Interface swaps in an antibody Fv against a BrnT family toxin

This site on a bacterial BrnT family toxin posed a mixed chemical problem. Its strands displayed aromatic side chains around an arginine, while the neighbouring loops were rich in aspartate and glutamate. A binder had to cover nonpolar surface while accommodating charges of both signs.

Toxin sequence: MMGIRFEWDETKSRENKRKHGVSFDEAQTVFLDENAIRYYDPDHSEDEDRFIMLGMSFKLRVLVVCHCYRLDDKIIRIVSARRANKKEAAVYPVRKPRCSQRG

Starting Fv: VH: EVQLVQSGAEVKKPGSSVKVSCKASGYTFTSYDISWVRQAPGQGLEWMGEIMSINGNAYYAQKFQGRVTITADESTSTAYMELSSLRSEDTAVYYCARDSMTRNSLDYWGQGTLVTVSS VL: NFMLTQPHSVSESPGKTVTISCTRSSGKIRKRLLQWYQQRPGSAPTTVIYRGDNRPSGVPDRFSGSIDSSSNSASLTISGLKTEDEADYYCQSLDGDLQEFVFGGGTKLTVL

Co-folded model of the target and the binder:
Amino acid sequence: MMGIRFEWDETKSRENKRKHGVSFDEAQTVFLDENAIRYYDPDHSEDEDRFIMLGMSFKLRVLVVCHCYRLDDKIIRIVSARRANKKEAAVYPVRKPRCSQRG
Amino acid sequence: EVQLVQSGAEVKKPGSSVKVSCKASGYTFTSYDISWVRQAPGQGLEWMGEIMSINGNAYYAQKFQGRVTITADESTSTAYMELSSLRSEDTAVYYCARDSMTRNSLDYWGQGTLVTVSS
Amino acid sequence: NFMLTQPHSVSESPGKTVTISCTRSSGKIRKRLLQWYQQRPGSAPTTVIYRGDNRPSGVPDRFSGSIDSSSNSASLTISGLKTEDEADYYCQSLDGDLQEFVFGGGTKLTVL
Repeated sequence: MMGIRFEWDETKSRENKRKHGVSFDEAQTVFLDENAIRYYDPDHSEDEDRFIMLGMSFKLRVLVVCHCYRLDDKIIRIVSARRANKKEAAVYPVRKPRCSQRG
Repeated sequence: EVQLVQSGAEVKKPGSSVKVSCKASGYTFTSYDISWVRQAPGQGLEWMGEIMSINGNAYYAQKFQGRVTITADESTSTAYMELSSLRSEDTAVYYCARDSMTRNSLDYWGQGTLVTVSS
Repeated sequence: NFMLTQPHSVSESPGKTVTISCTRSSGKIRKRLLQWYQQRPGSAPTTVIYRGDNRPSGVPDRFSGSIDSSSNSASLTISGLKTEDEADYYCQSLDGDLQEFVFGGGTKLTVL
């Protein structure tokens, strides 16, 4: 992965896959989606700032990936991941044409 | 030592475009996002947009949507901001700044690039 | 969609204490999303406070930040004022709906 380290609690990854059907191995691939949207998650940022990456995984499904940053932004820690619901998926942009991308 | 070094000052005519470069050094380029902020003479700071270095996706302040394009070249550790359809009110110093998710702040700034738009 | 309002200018004598306010117009001010930048004449801004009350390395402990929830405002306090503190100061936060950084209008600090 592009020189950035991903980390997670392996017990949480197994629990997340059991509950939501999404492994953190799949979730990390969302970070390579050039159409992914990142936003701050104030509701889960009491002790550590939490962010959401909304994007498409290698399995071609739109995920909501809760994460935080560690070690001067060198580490992305995945906290939870699930499939986007209909409202969230509608916010995800249609794939941008590579040759016509504007701003 | 983290450094952001910007391209030199430019004088442009109304209706043209300008592209400012920002070369990063002293850190892993893909670990931090790059924001662009401008400051008109005697005025405050105005955020223009940001590029996510990990995936190359850029997003823009509503005010600049359609006129600004932010890109990056990982191989040269350089970010670019292009502003089109220039007007006299676009005369400003343009800064790039490194966005730290760990600190929720713009922690290192380039030296600024003066863009003057005049006929 | 909100504004951050700062006084246009403040002044105080060397050795004294000054406080610069930053009031959020709508929605609750959030400590973890509140930063302060110092801009000396002719220079790029530098961070003096992040996440409401944290100082980056190299920023003297006479700089401090605070949040007042009842007035929906933040404050930058500079004690033991020095002539080199004369600068413009900007607060900044994040508009969570637009995912845009919002800066206050800036405050010119004069040290008399």

Every structure and every effect on binding described here was computed, and none was measured. Binder residues carry the prefix VH or VL and are numbered sequentially along each chain; unprefixed residues belong to the toxin.

1. Carrying VL R32Y and VL L33V, the binder was predicted to be greatly impaired relative to the starting design. VL Arg32 had formed a salt bridge with Asp49 and lain against Glu48, while VL Leu33 had covered Tyr40. The mutant could not be placed reliably. Either losing a positive charge beside the acidic loop or shortening the leucine could have been responsible.

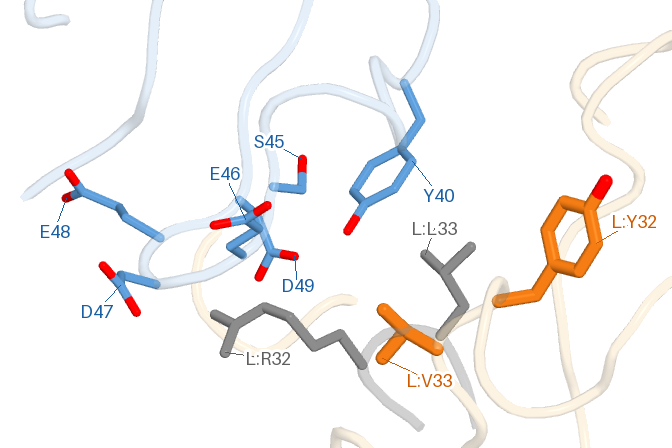
VL R32Y and VL L33V overlaid on the earlier pose near toxin Tyr40, Glu48 and Asp49, with old side chains gray, new ones orange and toxin residues blue. These views use one predicted model apiece and draw its polar contacts as dashes; a bond that most other predictions lack is treated as absent in the text.

2. The binder was changed by VH N104R, and predicted binding was impaired. In CDR-H3, the asparagine had hydrogen-bonded to Asp49. Arginine rested against Tyr40, Asp49 and Phe51 but made neither that bond nor a salt bridge, suggesting that a well-placed short donor mattered more than opposite charge.

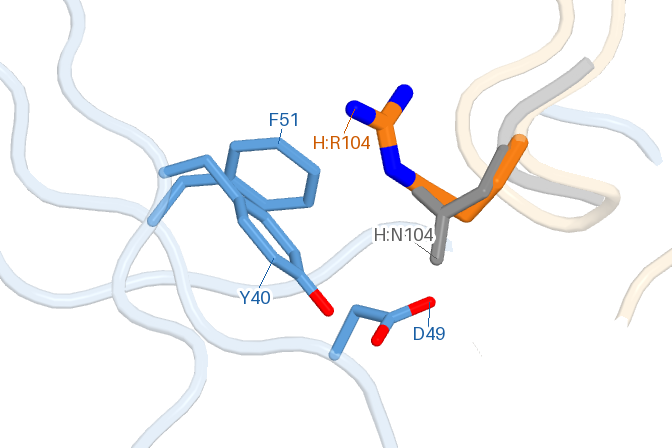
VH N104R with toxin Tyr40, Asp49 and Phe51.

3. As a variant of the starting design, VH S100I was a far weaker binder in the prediction. This CDR-H3 serine had only grazed Asp73, yet the mutant had no dependable binding geometry. A branched, nonpolar side chain probably fitted poorly beside a carboxylate, which needs water or hydrogen-bond donors.

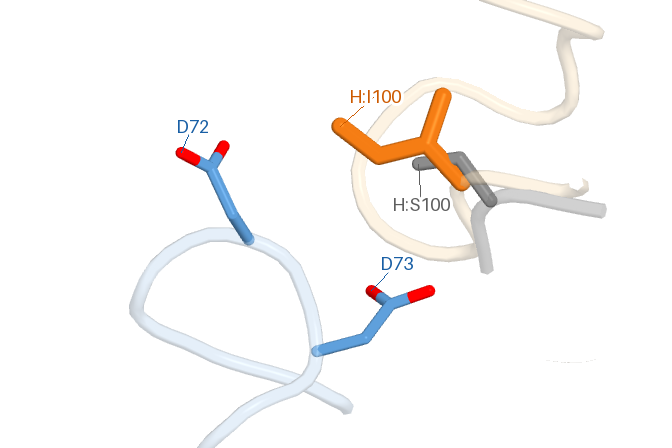
VH S100I beside toxin Asp72 and Asp73.

4. Applied together, VH I54V and VH N104G were predicted to be highly detrimental. VH Ile54 in CDR-H2 had sat against Ile4 and Phe31, and VH Asn104 had bonded to Asp49. Valine offers less hydrophobic reach and glycine has no side-chain donor, but without a trustworthy complex or single swaps, neither could be blamed alone.

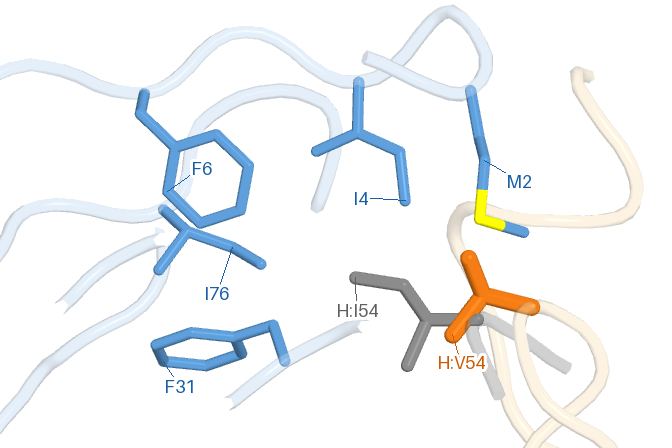
VH I54V overlaid on the earlier pose, among toxin Met2, Ile4, Phe6, Phe31 and Ile76.

5. With VH I54V and VH S100D, the binder was severely impaired in computed binding, and its position on the toxin was uncertain. The side chain facing Ile4 and Phe31 was again shortened, and an acid replaced the serine near Asp73. Repulsion between carboxylates was a plausible contributor.

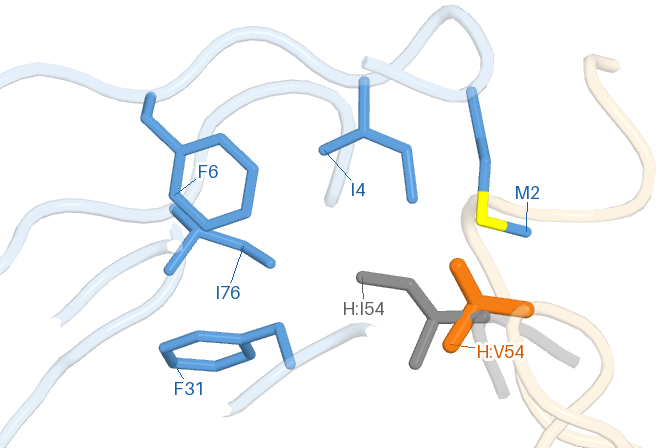
VH I54V superimposed on the earlier pose, with toxin Ile4, Phe31 and their neighbours.

6. The swaps VH M101F and VL L33H brought a large predicted impairment. VH Met101 had lain across Arg38, Phe51 and Tyr69, its backbone bonded to Asp73, and VL Leu33 had met Tyr40. No credible complex emerged. A rigid ring may have fitted worse than flexible methionine, or polar histidine may have served Tyr40 poorly.

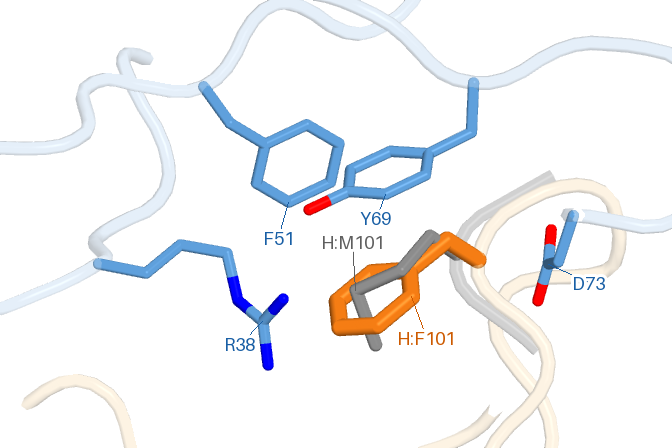
VH M101F with toxin Arg38, Phe51, Tyr69 and Asp73.

7. The mutant with VH S53I and VL R30I was modelled as a much weaker binder, with no reliable orientation. VH Ser53 had made no lasting toxin contact, whereas VL Arg30 in CDR-L1 had leaned on Pro42. These sparse contacts did not explain so large a loss.

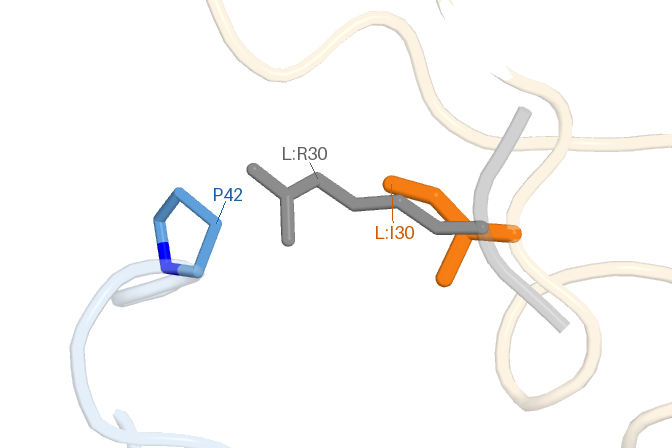
VL R30I next to toxin Pro42.

8. Introduced together, VH T30V and VL R51N were predicted to be strongly detrimental. VH Thr30 had hydrogen-bonded to the Met2 backbone, and VL Arg51 had paired with Asp49. The new contacts could not be established, but valine lacks the hydroxyl and asparagine the charge, so either loss may have mattered.

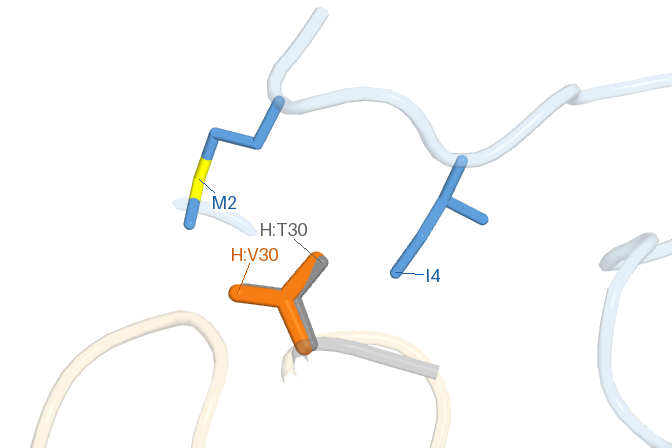
VH T30V overlaid on the earlier pose near toxin Met2 and Ile4.

9. Carrying VH T30Y and VH M101R, the binder was essentially unchanged in predicted binding. VH Tyr30 exchanged the hydrogen bond to Met2 for packing. VH Arg101 retained contact with Phe51 and Tyr69 and the backbone bond to Asp73, but brought positive charge near Arg38. Added packing, including VH Thr102 against Asp72, may have offset that repulsion. The starting Fv remained the best design so far.

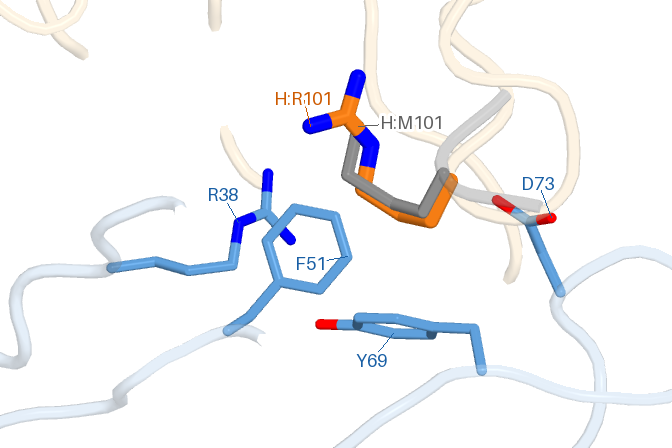
VH M101R among toxin Arg38, Phe51, Tyr69 and Asp73.

10. The binder was changed by VH E50L and VH D99L, and predicted binding was enhanced. VH Glu50 had formed a salt bridge with Arg38 and VH Asp99 had brushed Asp73; both leucines only skimmed Arg38. Hydrogen bonds from VH Thr30 to the Met2 backbone and VL Gln99 to the Tyr40 backbone also disappeared. The contacts did not explain the gain, although removing an acid near Asp73 might have helped. Both swaps were carried forward.

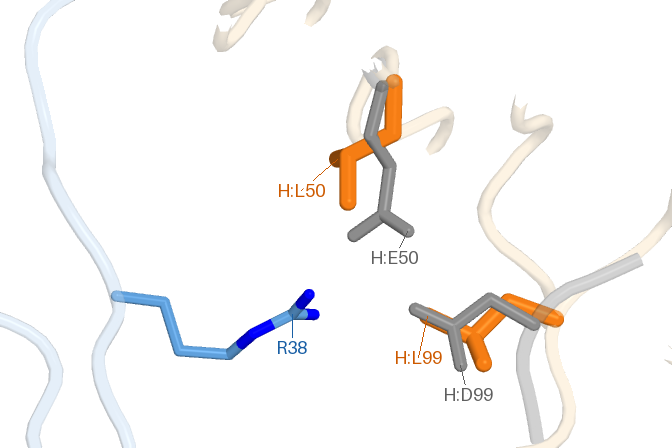
VH E50L and VH D99L with toxin Arg38.

11. As a variant of the best design so far, VH N57A was a stronger predicted binder and was kept. Alanine gave up the asparagine's bond to the Ala36 backbone but still touched Glu34, while VH Asn55 gained a bond to the Phe31 backbone. The smaller side chain may have let CDR-H2 settle more favorably.

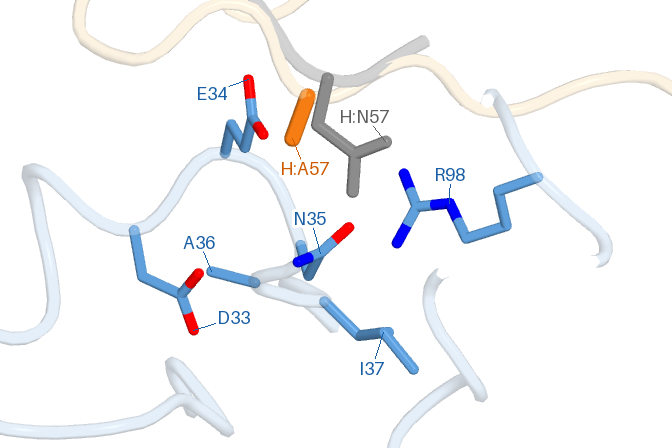
VH N57A near toxin Asp33, Glu34, Asn35, Ala36 and Ile37.

12. Applied to this binder, VH L50E and VH M101L were predicted to be about neutral and were not retained. Glutamate restored the salt bridge with Arg38, and leucine reproduced methionine's contacts with Arg38, Phe51, Tyr69 and Asp73. Unless the swaps cancelled each other, that bridge was worth little, perhaps because stripping water from charges is costly.

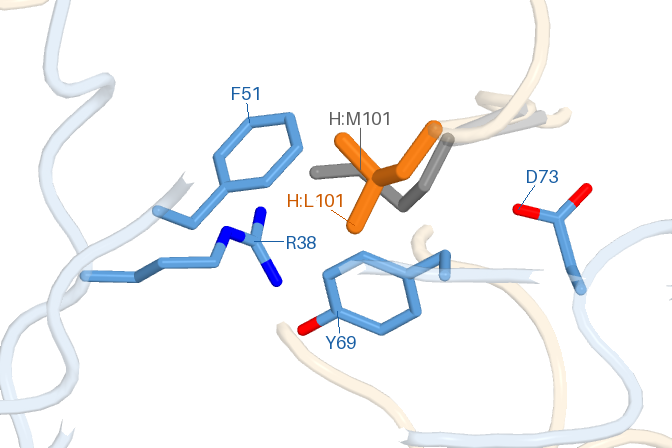
VH M101L with toxin Arg38, Phe51, Tyr69 and Asp73.

13. With VH T28V and VH S100Y, modelled binding was impaired relative to the best design so far. VH Val28 touched Gly3 as threonine had. VH Ser100 had by now acquired a hydrogen bond to Asp73; tyrosine bonded to Asp72 instead and pressed against both aspartates. Bulk there seemed the likelier cause, consistent with mutant 3, though this pair did not isolate it.

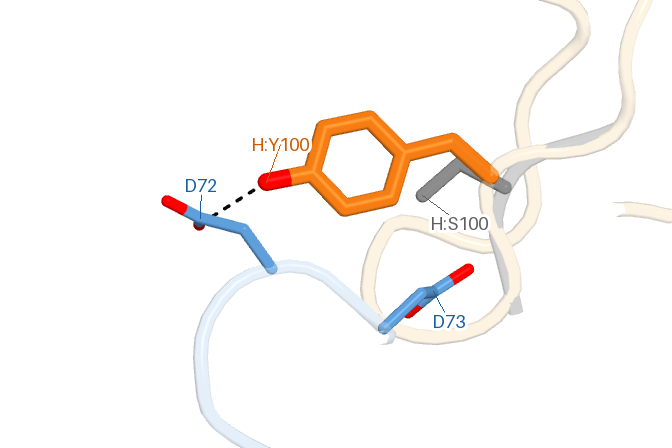
VH S100Y beside toxin Asp72 and Asp73.

14. The swaps VH Y59F and VL R30D had no clear net effect on predicted binding and were set aside. VH Tyr59 had contacted Ile37 and bonded to the Arg38 backbone, while VL Arg30 had lightly touched Tyr40 and Pro42. Neither replacement held a steady contact, though VL Arg32 gained one with Ser45. The lost interactions appeared dispensable or compensated.

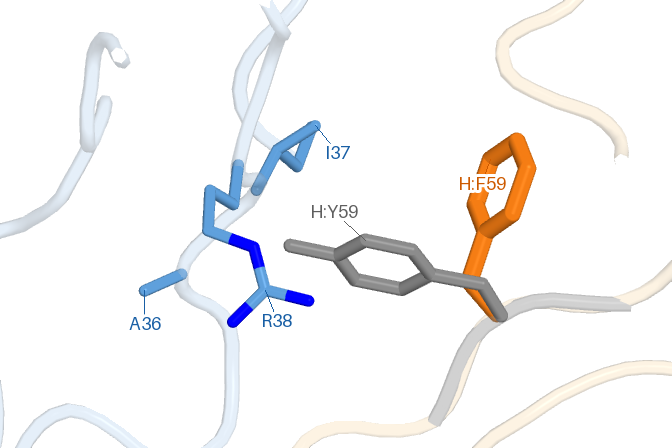
VH Y59F with toxin Ala36, Ile37 and Arg38.

15. The mutant with VH S53L and VL G96T was computed to bind more strongly than the best design so far, and both swaps were kept. In CDR-L3, threonine reached Tyr40, where glycine had made no stable contact. VH Leu53, like the serine, did not engage the toxin, but VH Ile54 regained contact with Phe31 as VH Asn55 lost its bond there. Better coverage of either aromatic residue could have explained the gain.

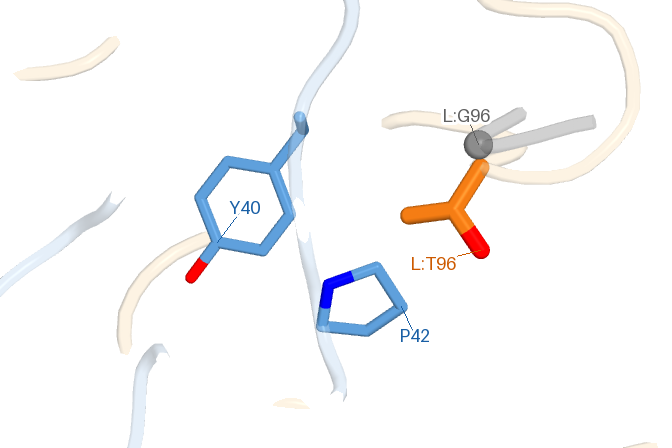
VL G96T with toxin Tyr40 and Pro42.

The best design overall combined VH E50L, VH S53L, VH N57A, VH D99L and VL G96T. It was predicted to bind far better than the start, with a confidently modelled interface.

Final Fv: VH: EVQLVQSGAEVKKPGSSVKVSCKASGYTFTSYDISWVRQAPGQGLEWMGLIMLINGAAYYAQKFQGRVTITADESTSTAYMELSSLRSEDTAVYYCARLSMTRNSLDYWGQGTLVTVSS VL: NFMLTQPHSVSESPGKTVTISCTRSSGKIRKRLLQWYQQRPGSAPTTVIYRGDNRPSGVPDRFSGSIDSSSNSASLTISGLKTEDEADYYCQSLDTDLQEFVFGGGTKLTVL

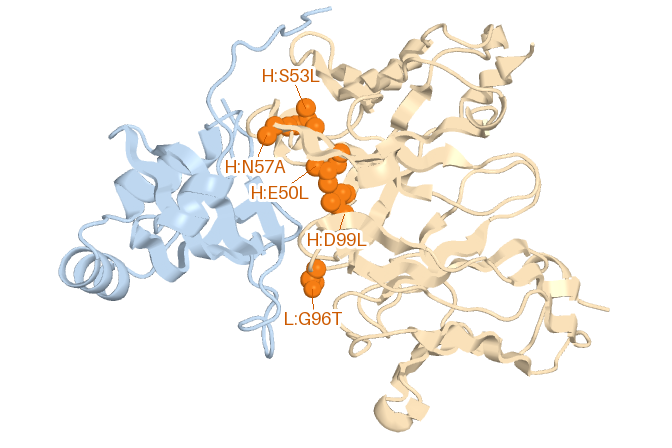
The whole final complex, with the toxin pale blue, the binder pale orange and side chains differing from the start as orange spheres.

The predictions favored a binder that covered the toxin's strands with mostly aliphatic side chains. VH Met101 spanned Arg38, Phe51 and Tyr69, with leucine or arginine tolerated in paired swaps. VH Met52 met Arg38 and Met53, and VL Leu33, VL Leu94 and VL Thr96 surrounded Tyr40. Nearby, VH Ile54 covered Met2 and Phe31, and a small alanine was preferred to asparagine at VH position 57.

Around this core, the favored design placed short polar groups against the acidic loops: VH Ser100 and VH Thr102 at Asp73, and VH Asn104 at Asp49. Salt bridges joined VH Asp33 to Arg38, VH Arg103 to Asp72, and VL Arg32 to Asp49, while a further acid facing Arg38 brought no evident benefit. The predictions argued against bulky replacements for VH Ser100 or VH Asn104. On the weaker evidence of paired swaps, they also discouraged acids near Asp73, shortening VH Ile54, replacing VL Leu33, and removing the VL arginines that faced Asp49.